Designing an antibody Fv against a CDC48 domain-containing protein

An arginine beside a patch of leucines and phenylalanines was the most distinctive residue of this site on a CDC48 domain-containing protein from Thermococcaceae. The binder was an antibody Fv. All structures and effects described here came from computation, and none was measured in an experiment.

Target sequence: MKIVLKPLFDAELPAGFEEIIRSKLVGREVKTGETVEIDLLGRPLAYKVVLADPSPMKVSKNTRIEITRSEVKEITLEFDEEVREVLPFSKGLVIVLENEVRIYNWSGQKIYSREFEELKEVRVAEGKVVVVHGSKVTVIEP

Starting design: VH: QVQLQESGPGLVKPSQTLSLTCSFSGFSLTTPFNMIGWIRQPSGKGLEWLAHIYGTGKKNYNPSLKSRLTISKDTSKNQVSLKITSVTAADTAVYFCARAGGVVFELDSWGQGTLVTVSS VL: DIQMTQSTSSLSASVGDRVTITCRASQSIDDGRNWYQQKPGKAVKLLIYWAKFLESGVPSRFSGSGSGTDYTLTISSLQQEDFATYFCQQYDKGGYTFGQGTKLEIK

Predicted complex (target, then binder):
């Protein structure tokens, strides 16, 4: 579970500030695109939730918190193996791994994942994902 | 690169007004998060917070001393001043100015201090 | 309103010792506790903020812990330059409160 926050105030943030934020957010429900306010010793600090994965989600002590100041929205997806193919479509990205197809929306949330034996080819057409595996064709409608 | 330096009279007679100036550089006291405060330390004793002022002009005073304290700033000169009226021997101390520029009120930069002795 | 108590005013130790300095608040409050080092003739130095985070440039042998009313500063292996007076501090309702200080002396 991960949250990316953008400060709506102009101040330098000390090292370890993400841990302070997490401790103040534990137990709260957050969603992508909302504004959350954190009170530090009587000083309210507002943040935009750039990404909550999943969304909505309840913050726990294990939630990863990232802080961004970027005006350009950037999302990095990391994988434990090399990505064979990336297929963008209207609803997001199809990521083709060695024997797995994953689909992510434009917010970076995984909406589909399946392993396929004998994975040969993946295509996107008209908002549908088509997987050729062995002697089979599977159509995914996200 | 944040620097603070206190200046004061060294010696003040009882019942007079003690005036102190903190000159600073390396940051601006015009933003809402930056503040400069005054802390004092009598010889062999602990630290006592006196007052602080923010870039916005908001001020806070130690309640036990509030009636005797006036803090002010001159942003064009990068200075913060403190006045203490009706001084007694109990006001003899080293006086420090310090900055908090962060969101958690930590006093991250201090001056070297200036000794003020109240004596007849 | 809130008092900060450092029950040990003076502590003797040798280079290489593990040293723990304690601070107690009169009330349970938020984690906004800081630690400072003072040496004669030098500016006071921030070491630890928010109970446990190390200020930039402070050696890793310093650490802080605690919550609620009880907080500690630990020096894992005392160095010659660490002999100083240490103050805890908290911020509440627009004001700063310091402990009385603990002087760390060479044995």
């Amino acid at each position: 579970m991960k949250i990316v926050l953008k400060p709506l105030f102009d101040a330098e943030l000390p090292a370890g500030f993400e841990e302070i934020i997490r401790s103040k957010l534990v137990g709260r429900e957050v969603k992508t695109g909302e504004t959350v306010e954190i009170d530090l010793l009587g000083r309210p600090l507002a943040y935009k939730v750039v990404l909550a994965d999943p969304s909505p989600m309840k913050v726990s002590k294990n939630t990863r918190i990232e802080i961004t100041r970027s005006e350009v929205k950037e999302i990095t997806l990391e994988f434990d193996e090399e990505v064979r193919e990336v297929l963008p479509f209207s609803k997001g990205l199809v990521i083709v791994l060695e024997n797995e197809v994953r689909i992510y929306n434009w917010s970076g949330q995984k909406i589909y994942s399946r392993e396929f034996e004998e994975l040969k080819e993946v295509r996107v057409a008209e908002g549908k994902v088509v997987v050729v595996h062995g002697s089979k064709v599977t159509v995914i409608e996200p | 690169q944040v620097q603070l330096q206190e200046s004061g009279p060294g010696l003040v007679k009882p019942s007079q007004t003690l005036s102190l100036t903190c000159s600073f550089s390396g940051f601006s006291l015009t933003t809402p998060f930056n503040m400069i405060g005054w802390i004092r330390q009598p010889s062999g004793k602990g630290l006592e917070w006196l007052a602080h002022i923010y870039g916005t002009g908001k001020k806070n005073y130690n309640p036990s001393l509030k009636s005797r304290l006036t803090i002010s700033k001159d942003t064009s000169k990068n200075q913060v001043s403190l006045k203490i009226t009706s001084v007694t021997a109990a006001d003899t101390a080293v006086y420090f100015c310090a900055r908090a520029g962060g969101v958690v009120f930590e006093l991250d930069s201090w001056g070297q201090g200036t000794l003020v002795t109240v004596s007849s | 309103d809130i008092q900060m108590t450092q029950s040990t005013s003076s502590l003797s130790a040798s280079v290489g010792d593990r040293v723990t300095i304690t601070c107690r608040a009169s009330q349970s409050i938020d984690d906004g506790r800081n630690w400072y080092q003072q040496k004669p003739g030098k500016a006071v130095k921030l070491l630890i903020y928010w109970a446990k985070f190390l200020e930039s440039g402070v050696p890793s042998r310093f650490s802080g812990s605690g919550s609620g009313t009880d907080y500690t500063l630990t020096i894992s292996s005392l160095q010659q330059e660490d002999f100083a007076t240490y103050f805890c501090q908290q911020y509440d309702k627009g004001g700063y409160t310091f402990g009385q200080g603990t002087k760390l002396e060479i044995k």

Binder residues are marked VH or VL and numbered sequentially along each chain, without an antibody numbering scheme. Each step was made on, and compared with, the template, meaning the best design so far. Substitutions were carried forward only where stated.

Step 1 combined VL D30->T and VL G32->K, and predicted affinity decreased sharply. VL D30 had formed a salt bridge with target K24 and rested on target L41, which VL G32 only grazed. The variant could not be placed reliably, but removing an acid and adding a base near a target lysine may have been unfavorable.

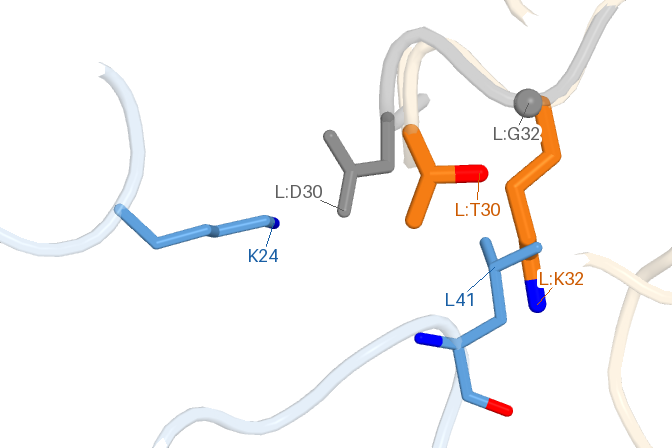
VL G32->K and D30->T are overlaid on the template's pose, with old side chains in gray, new ones in orange, and target K24 and L41 in blue. Throughout, dashed lines are the polar contacts of just the one model drawn; the text goes by what most predictions agree on, which may be fewer bonds.

In step 2, VH F33->L, VH G102->P and VL Y91->S made the design far less likely to bind, by the model. VH F33 had lain against target F9, A11, R43 and L45, the VH G102 backbone had hydrogen-bonded to target R43, and VL Y91 had covered target L41. The new contacts were uncertain. Losing both rings or stiffening the loop could have been responsible.

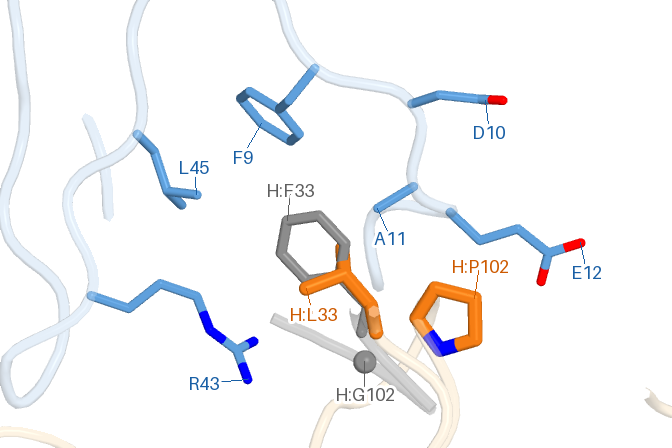
VH F33->L and G102->P are overlaid on the template's pose near target F9, A11, R43 and L45.

Step 3 tried VH F33->V, VH F105->I and VL D30->K, with a strongly negative predicted effect. No dependable pose emerged. The smaller, branched side chains probably covered less than the rings that had both met target R43, and the new lysine put a like charge where VL D30 had paired with target K24.

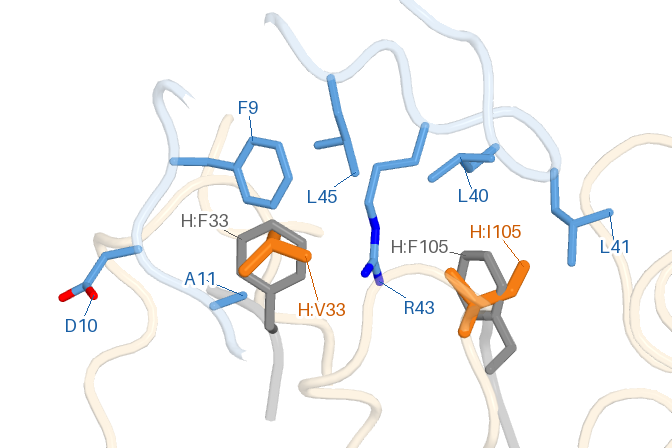
VH F33->V and F105->I are shown with target F9, L41, R43 and L45.

With VH V103->P, VH F105->Y and VL K52->D, the step 4 variant was expected to be a much weaker binder. VH V103 had sat among target F9, L13, F17, L40 and L45, and VH F105 against target L41 and R43. VL K52 had paired with target E19, so charge repulsion was a plausible contributor, though the new arrangement was unresolved.

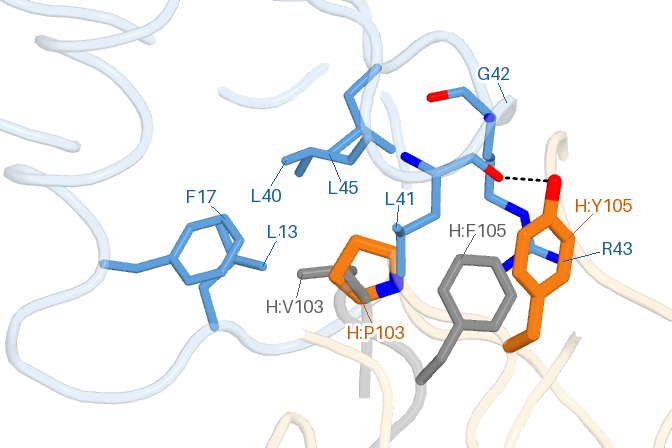
VH V103->P and F105->Y appear with target L13, F17, L40, L41 and R43.

Step 5, VH F33->G with VL F53->I, was predicted to be very harmful. Glycine removed the side chain that had reached target F9 and L45, while isoleucine replaced a ring lying on the target helix at G16, E19 and I20. Without a trustworthy pose, lost hydrophobic packing remained an inference.

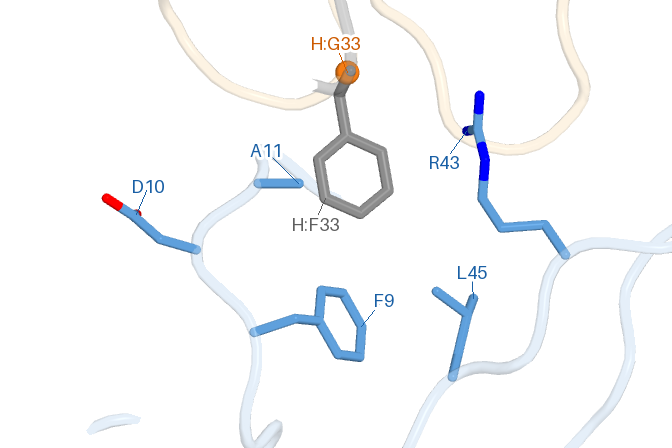
VH F33->G is overlaid on the template's pose beside target F9, A11, R43 and L45.

Step 6 paired VH G102->L with VH F105->Y, and predicted affinity decreased. Both original residues had contacted target R43, the glycine through its backbone. Their replacements could not be located with confidence. Glycine allows backbone shapes that leucine disfavors, which may have mattered in this loop.

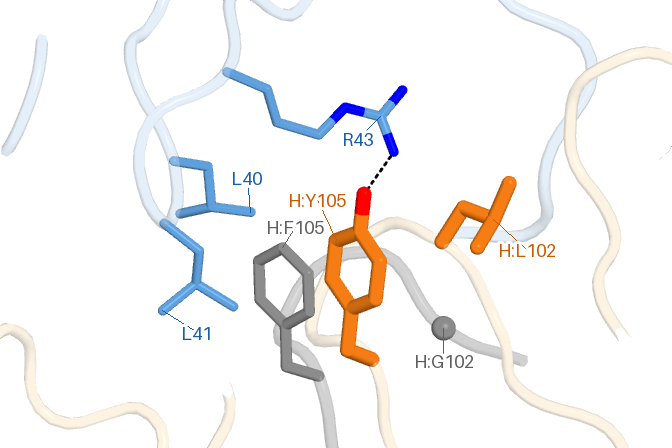
VH G102->L and F105->Y are drawn with target L40, L41 and R43.

For VH F33->W, VH F105->Y and VL W50->K in step 7, the predicted effect was strongly negative. VL W50 had covered target I20, L40 and L41, a nonpolar surface probably ill suited to lysine. Tryptophan may also have been too bulky at VH 33, but the modelled complex was too uncertain to tell.

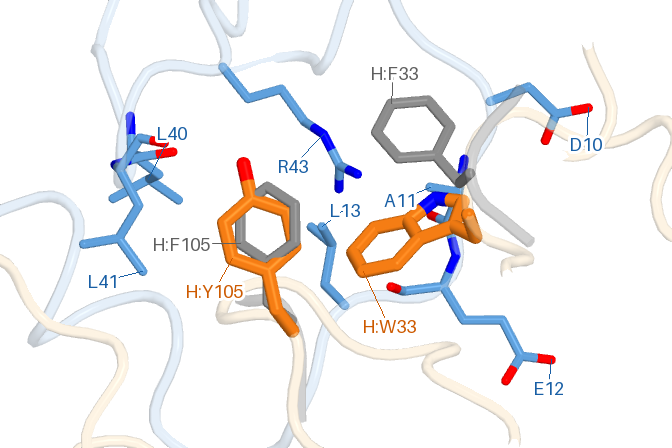
VH F33->W and F105->Y are overlaid on the template's pose near target A11, L41 and R43.

Step 8 introduced VH V104->L, VL G32->D and VL Y49->K; predicted affinity was about unchanged, and the template was kept. VH V104 had touched target F17 and L40, whereas leucine reached target P14, I20 and L40. VL D32 pressed more closely on target L41 than glycine had. VL K49 kept the tyrosine's contact with target P14 but lost its hydrogen bond to the target A15 backbone. Elsewhere, target E12 gained a salt bridge with VH R99 and a backbone hydrogen bond with VH V103, but came near the like-charged VH D108, and VH G102 released target R43. Gains and losses seemingly cancelled.

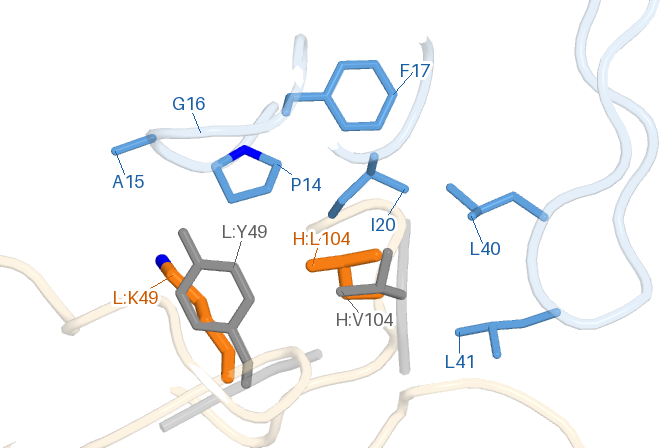
VH V104->L and VL Y49->K are shown with target P14, A15, F17, I20 and L40.

After VH V104->I, VL G32->I and VL F53->L in step 9, the design was much less likely to bind, by the model. No reliable placement was found. Added bulk may have crowded target L40 and L41, where the smaller valine and glycine had sat.

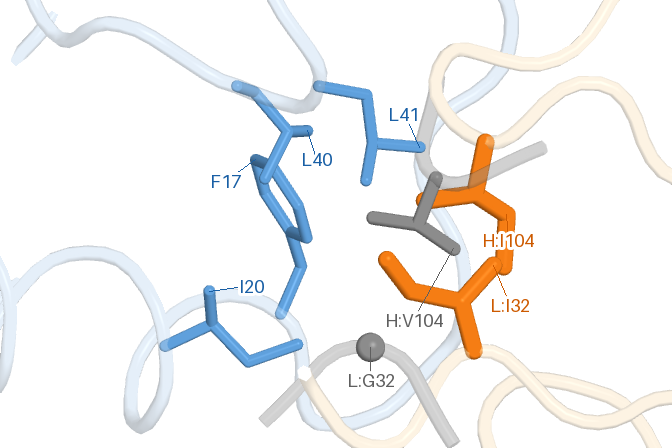
VH V104->I and VL G32->I appear beside target F17, I20, L40 and L41.

Step 10 brought together VH F33->Y, VH F105->N and VL F53->S, a set predicted to be very harmful. The phenylalanines had met nonpolar target residues, including F9, L41 and I20 respectively. More polar side chains presumably matched these less well, although their contacts could not be established.

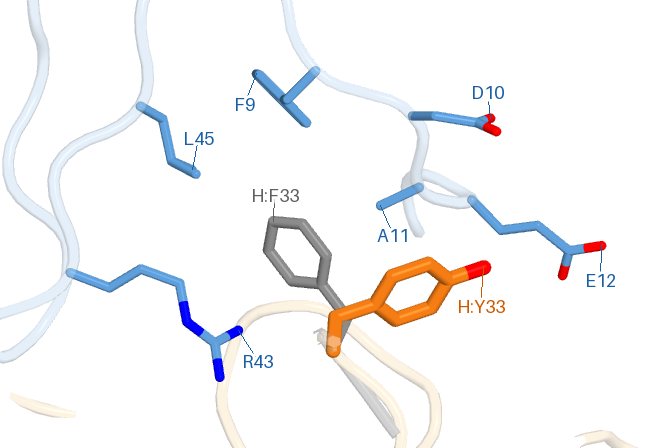
VH F33->Y is overlaid on the template's pose with target F9, A11, R43 and L45.

Step 11 made VH T31->N and VH P32->E, and predicted affinity increased greatly. Neither original residue had made steady contact with the target. Now VH N31 brushed target D10, the VH E32 backbone hydrogen-bonded to target R43, and neighboring VH F33 extended its packing to target D10. Replacing the rigid proline may have let the loop settle closer, but neither substitution was tested alone. Both were carried into the new template.

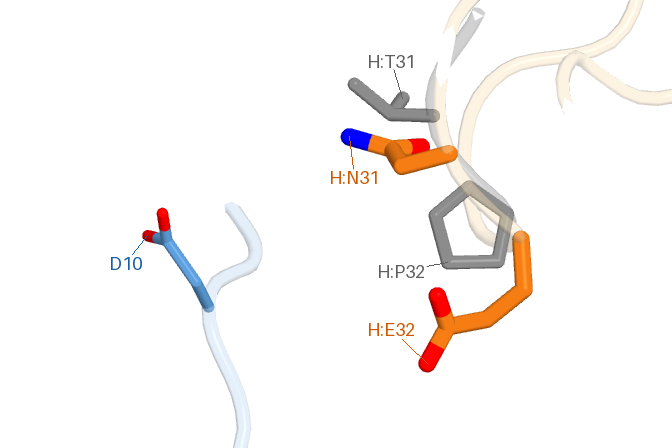
VH T31->N and P32->E are drawn with target D10.

In step 12, VH G101->T, VH V103->P and VL F53->L had a negative predicted effect. Threonine added only a glancing contact with target E12, and proline kept the valine's hydrophobic partners. VL L53 still met target E19 and I20 but no longer G16. The cost may have come from losing the hydrogen bond between VH G102 and target R43 and the salt bridge between VL K52 and target E19.

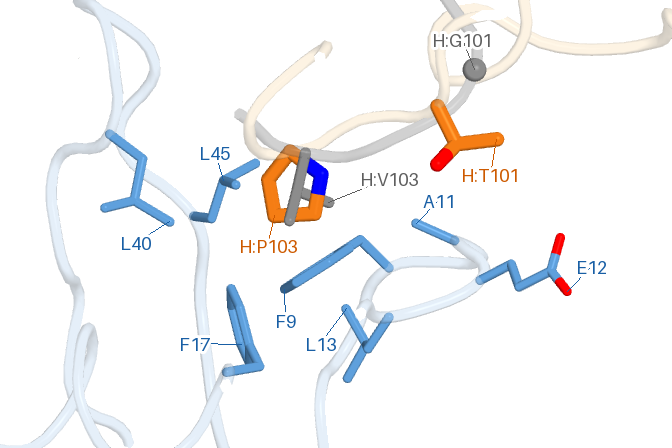
VH V103->P and G101->T are shown among target F9, E12, L13, F17, L40 and L45.

The step 13 variant, carrying VH Y54->K, VH F105->L and VL Y91->F, was expected to be a far weaker binder. VH 54 lost its faint contact with target R43, while VH L105 still met target L41 and R43 and VL F91 stayed on target L41. VH V103 left target L45 but gained backbone hydrogen bonds to target E12 and R43, VH G102 lost its bond to target R43, and VH V104 reached target P14. These mixed changes did not explain so large a drop.

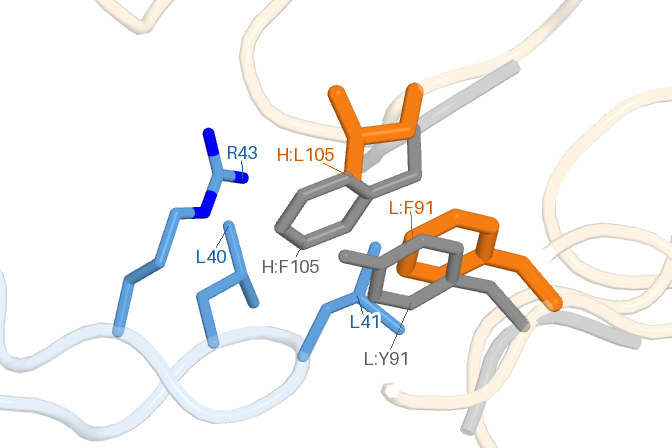
VH F105->L and VL Y91->F appear with target L40, L41 and R43.

Step 14 tested VH E32->P, VH V104->I and VL W50->I, and predicted affinity decreased steeply. Proline returned where the VH E32 backbone had bonded to target R43. Isoleucines replaced a lightly engaged valine and the broad ring on target I20 and L41. The pose was indeterminate, but a stiffer loop and reduced coverage were plausible causes.

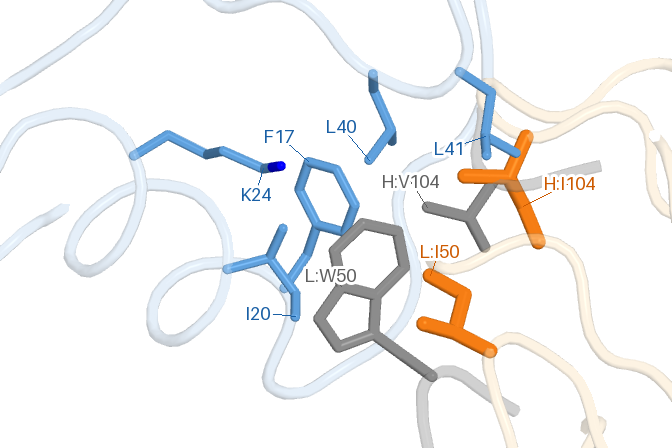
VH V104->I and VL W50->I are drawn near target F17, I20, L40 and L41.

Step 15 applied just VH G101->T and VH V103->P, which were predicted to be very harmful. VH G101 had lacked steady contacts, while VH V103 had filled the patch around target L13 and F17. The pair may have distorted the loop, but no credible pose showed this, or why it fared worse than in step 12, where VL F53->L had accompanied it.

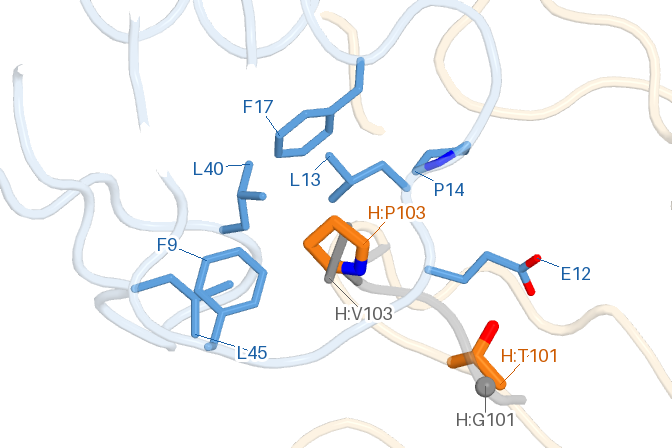
VH V103->P and G101->T appear with target F9, E12, L13, F17 and L45.

With VH V104->L, VH F105->Y and VH E106->L in step 16, the design was more likely to bind, by the model, and became the template. VH V104 had only skimmed target I20, L40 and L41, whereas leucine rested on target P14 and L41. VH Y105 traded packing on target L41 and R43 for a hydrogen bond to that arginine, and VH 106 gave up a marginal contact with target P14. VH E32 gained a salt bridge with target R43 as VH G102 lost its bond there, and VH V103 left target L45 while bonding to the target E12 backbone. Fuller leucine packing and new polar contacts probably outweighed the losses. No single substitution could be credited: the tyrosine had also appeared in unfavorable sets, and VH L104 in a neutral one.

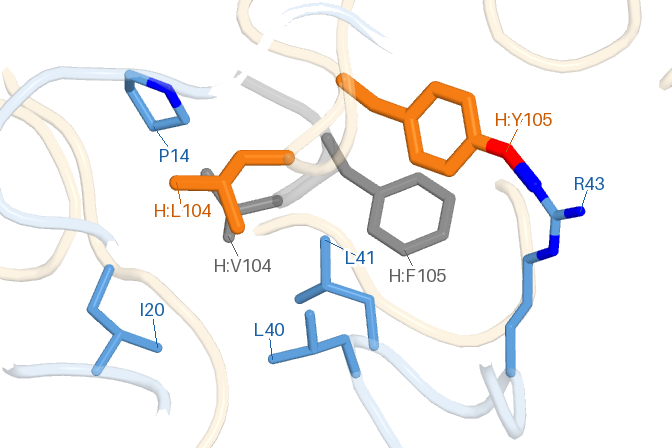
VH V104->L and F105->Y are shown with target P14, I20, L40, L41 and R43.

The step 16 design was the best overall, carrying VH T31->N, P32->E, V104->L, F105->Y and E106->L with VL unchanged. It was expected to be a much stronger binder than the start, with moderate confidence in its modelled interface.

Final design: VH: QVQLQESGPGLVKPSQTLSLTCSFSGFSLTNEFNMIGWIRQPSGKGLEWLAHIYGTGKKNYNPSLKSRLTISKDTSKNQVSLKITSVTAADTAVYFCARAGGVLYLLDSWGQGTLVTVSS VL: DIQMTQSTSSLSASVGDRVTITCRASQSIDDGRNWYQQKPGKAVKLLIYWAKFLESGVPSRFSGSGSGTDYTLTISSLQQEDFATYFCQQYDKGGYTFGQGTKLEIK

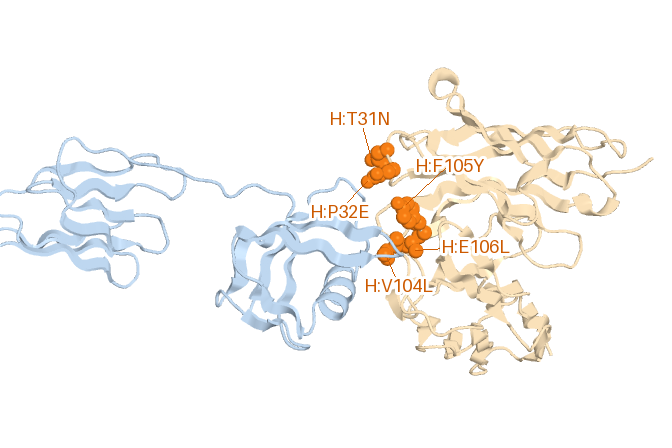
The whole final complex is shown with the target in pale blue, the binder in pale orange and the side chains that differ from the start as orange spheres.

Overall, the predictions favored polar partners for target R43, namely an acid at VH 32 and, in the final combination, tyrosine at VH 105. For the hydrophobic surface, they favored phenylalanine at VH 33 against target F9 and L45, valine at VH 103 against target L13 and F17, and leucine at VH 104 against target P14 and L41. Aromatic VL Y49, W50, F53 and Y91 together covered target P14, I20 and L41, while basic VH R99 and VL K52 paired with target E12 and E19 respectively.

The predictions disfavored sets that put proline at VH 32, 102 or 103, enlarged VH G101 or G102, replaced VH F33, VL W50 or VL F53, or reversed the charge at VL 30 or 52. Because every step changed several residues, these preferences applied more firmly to the combinations than to any one position.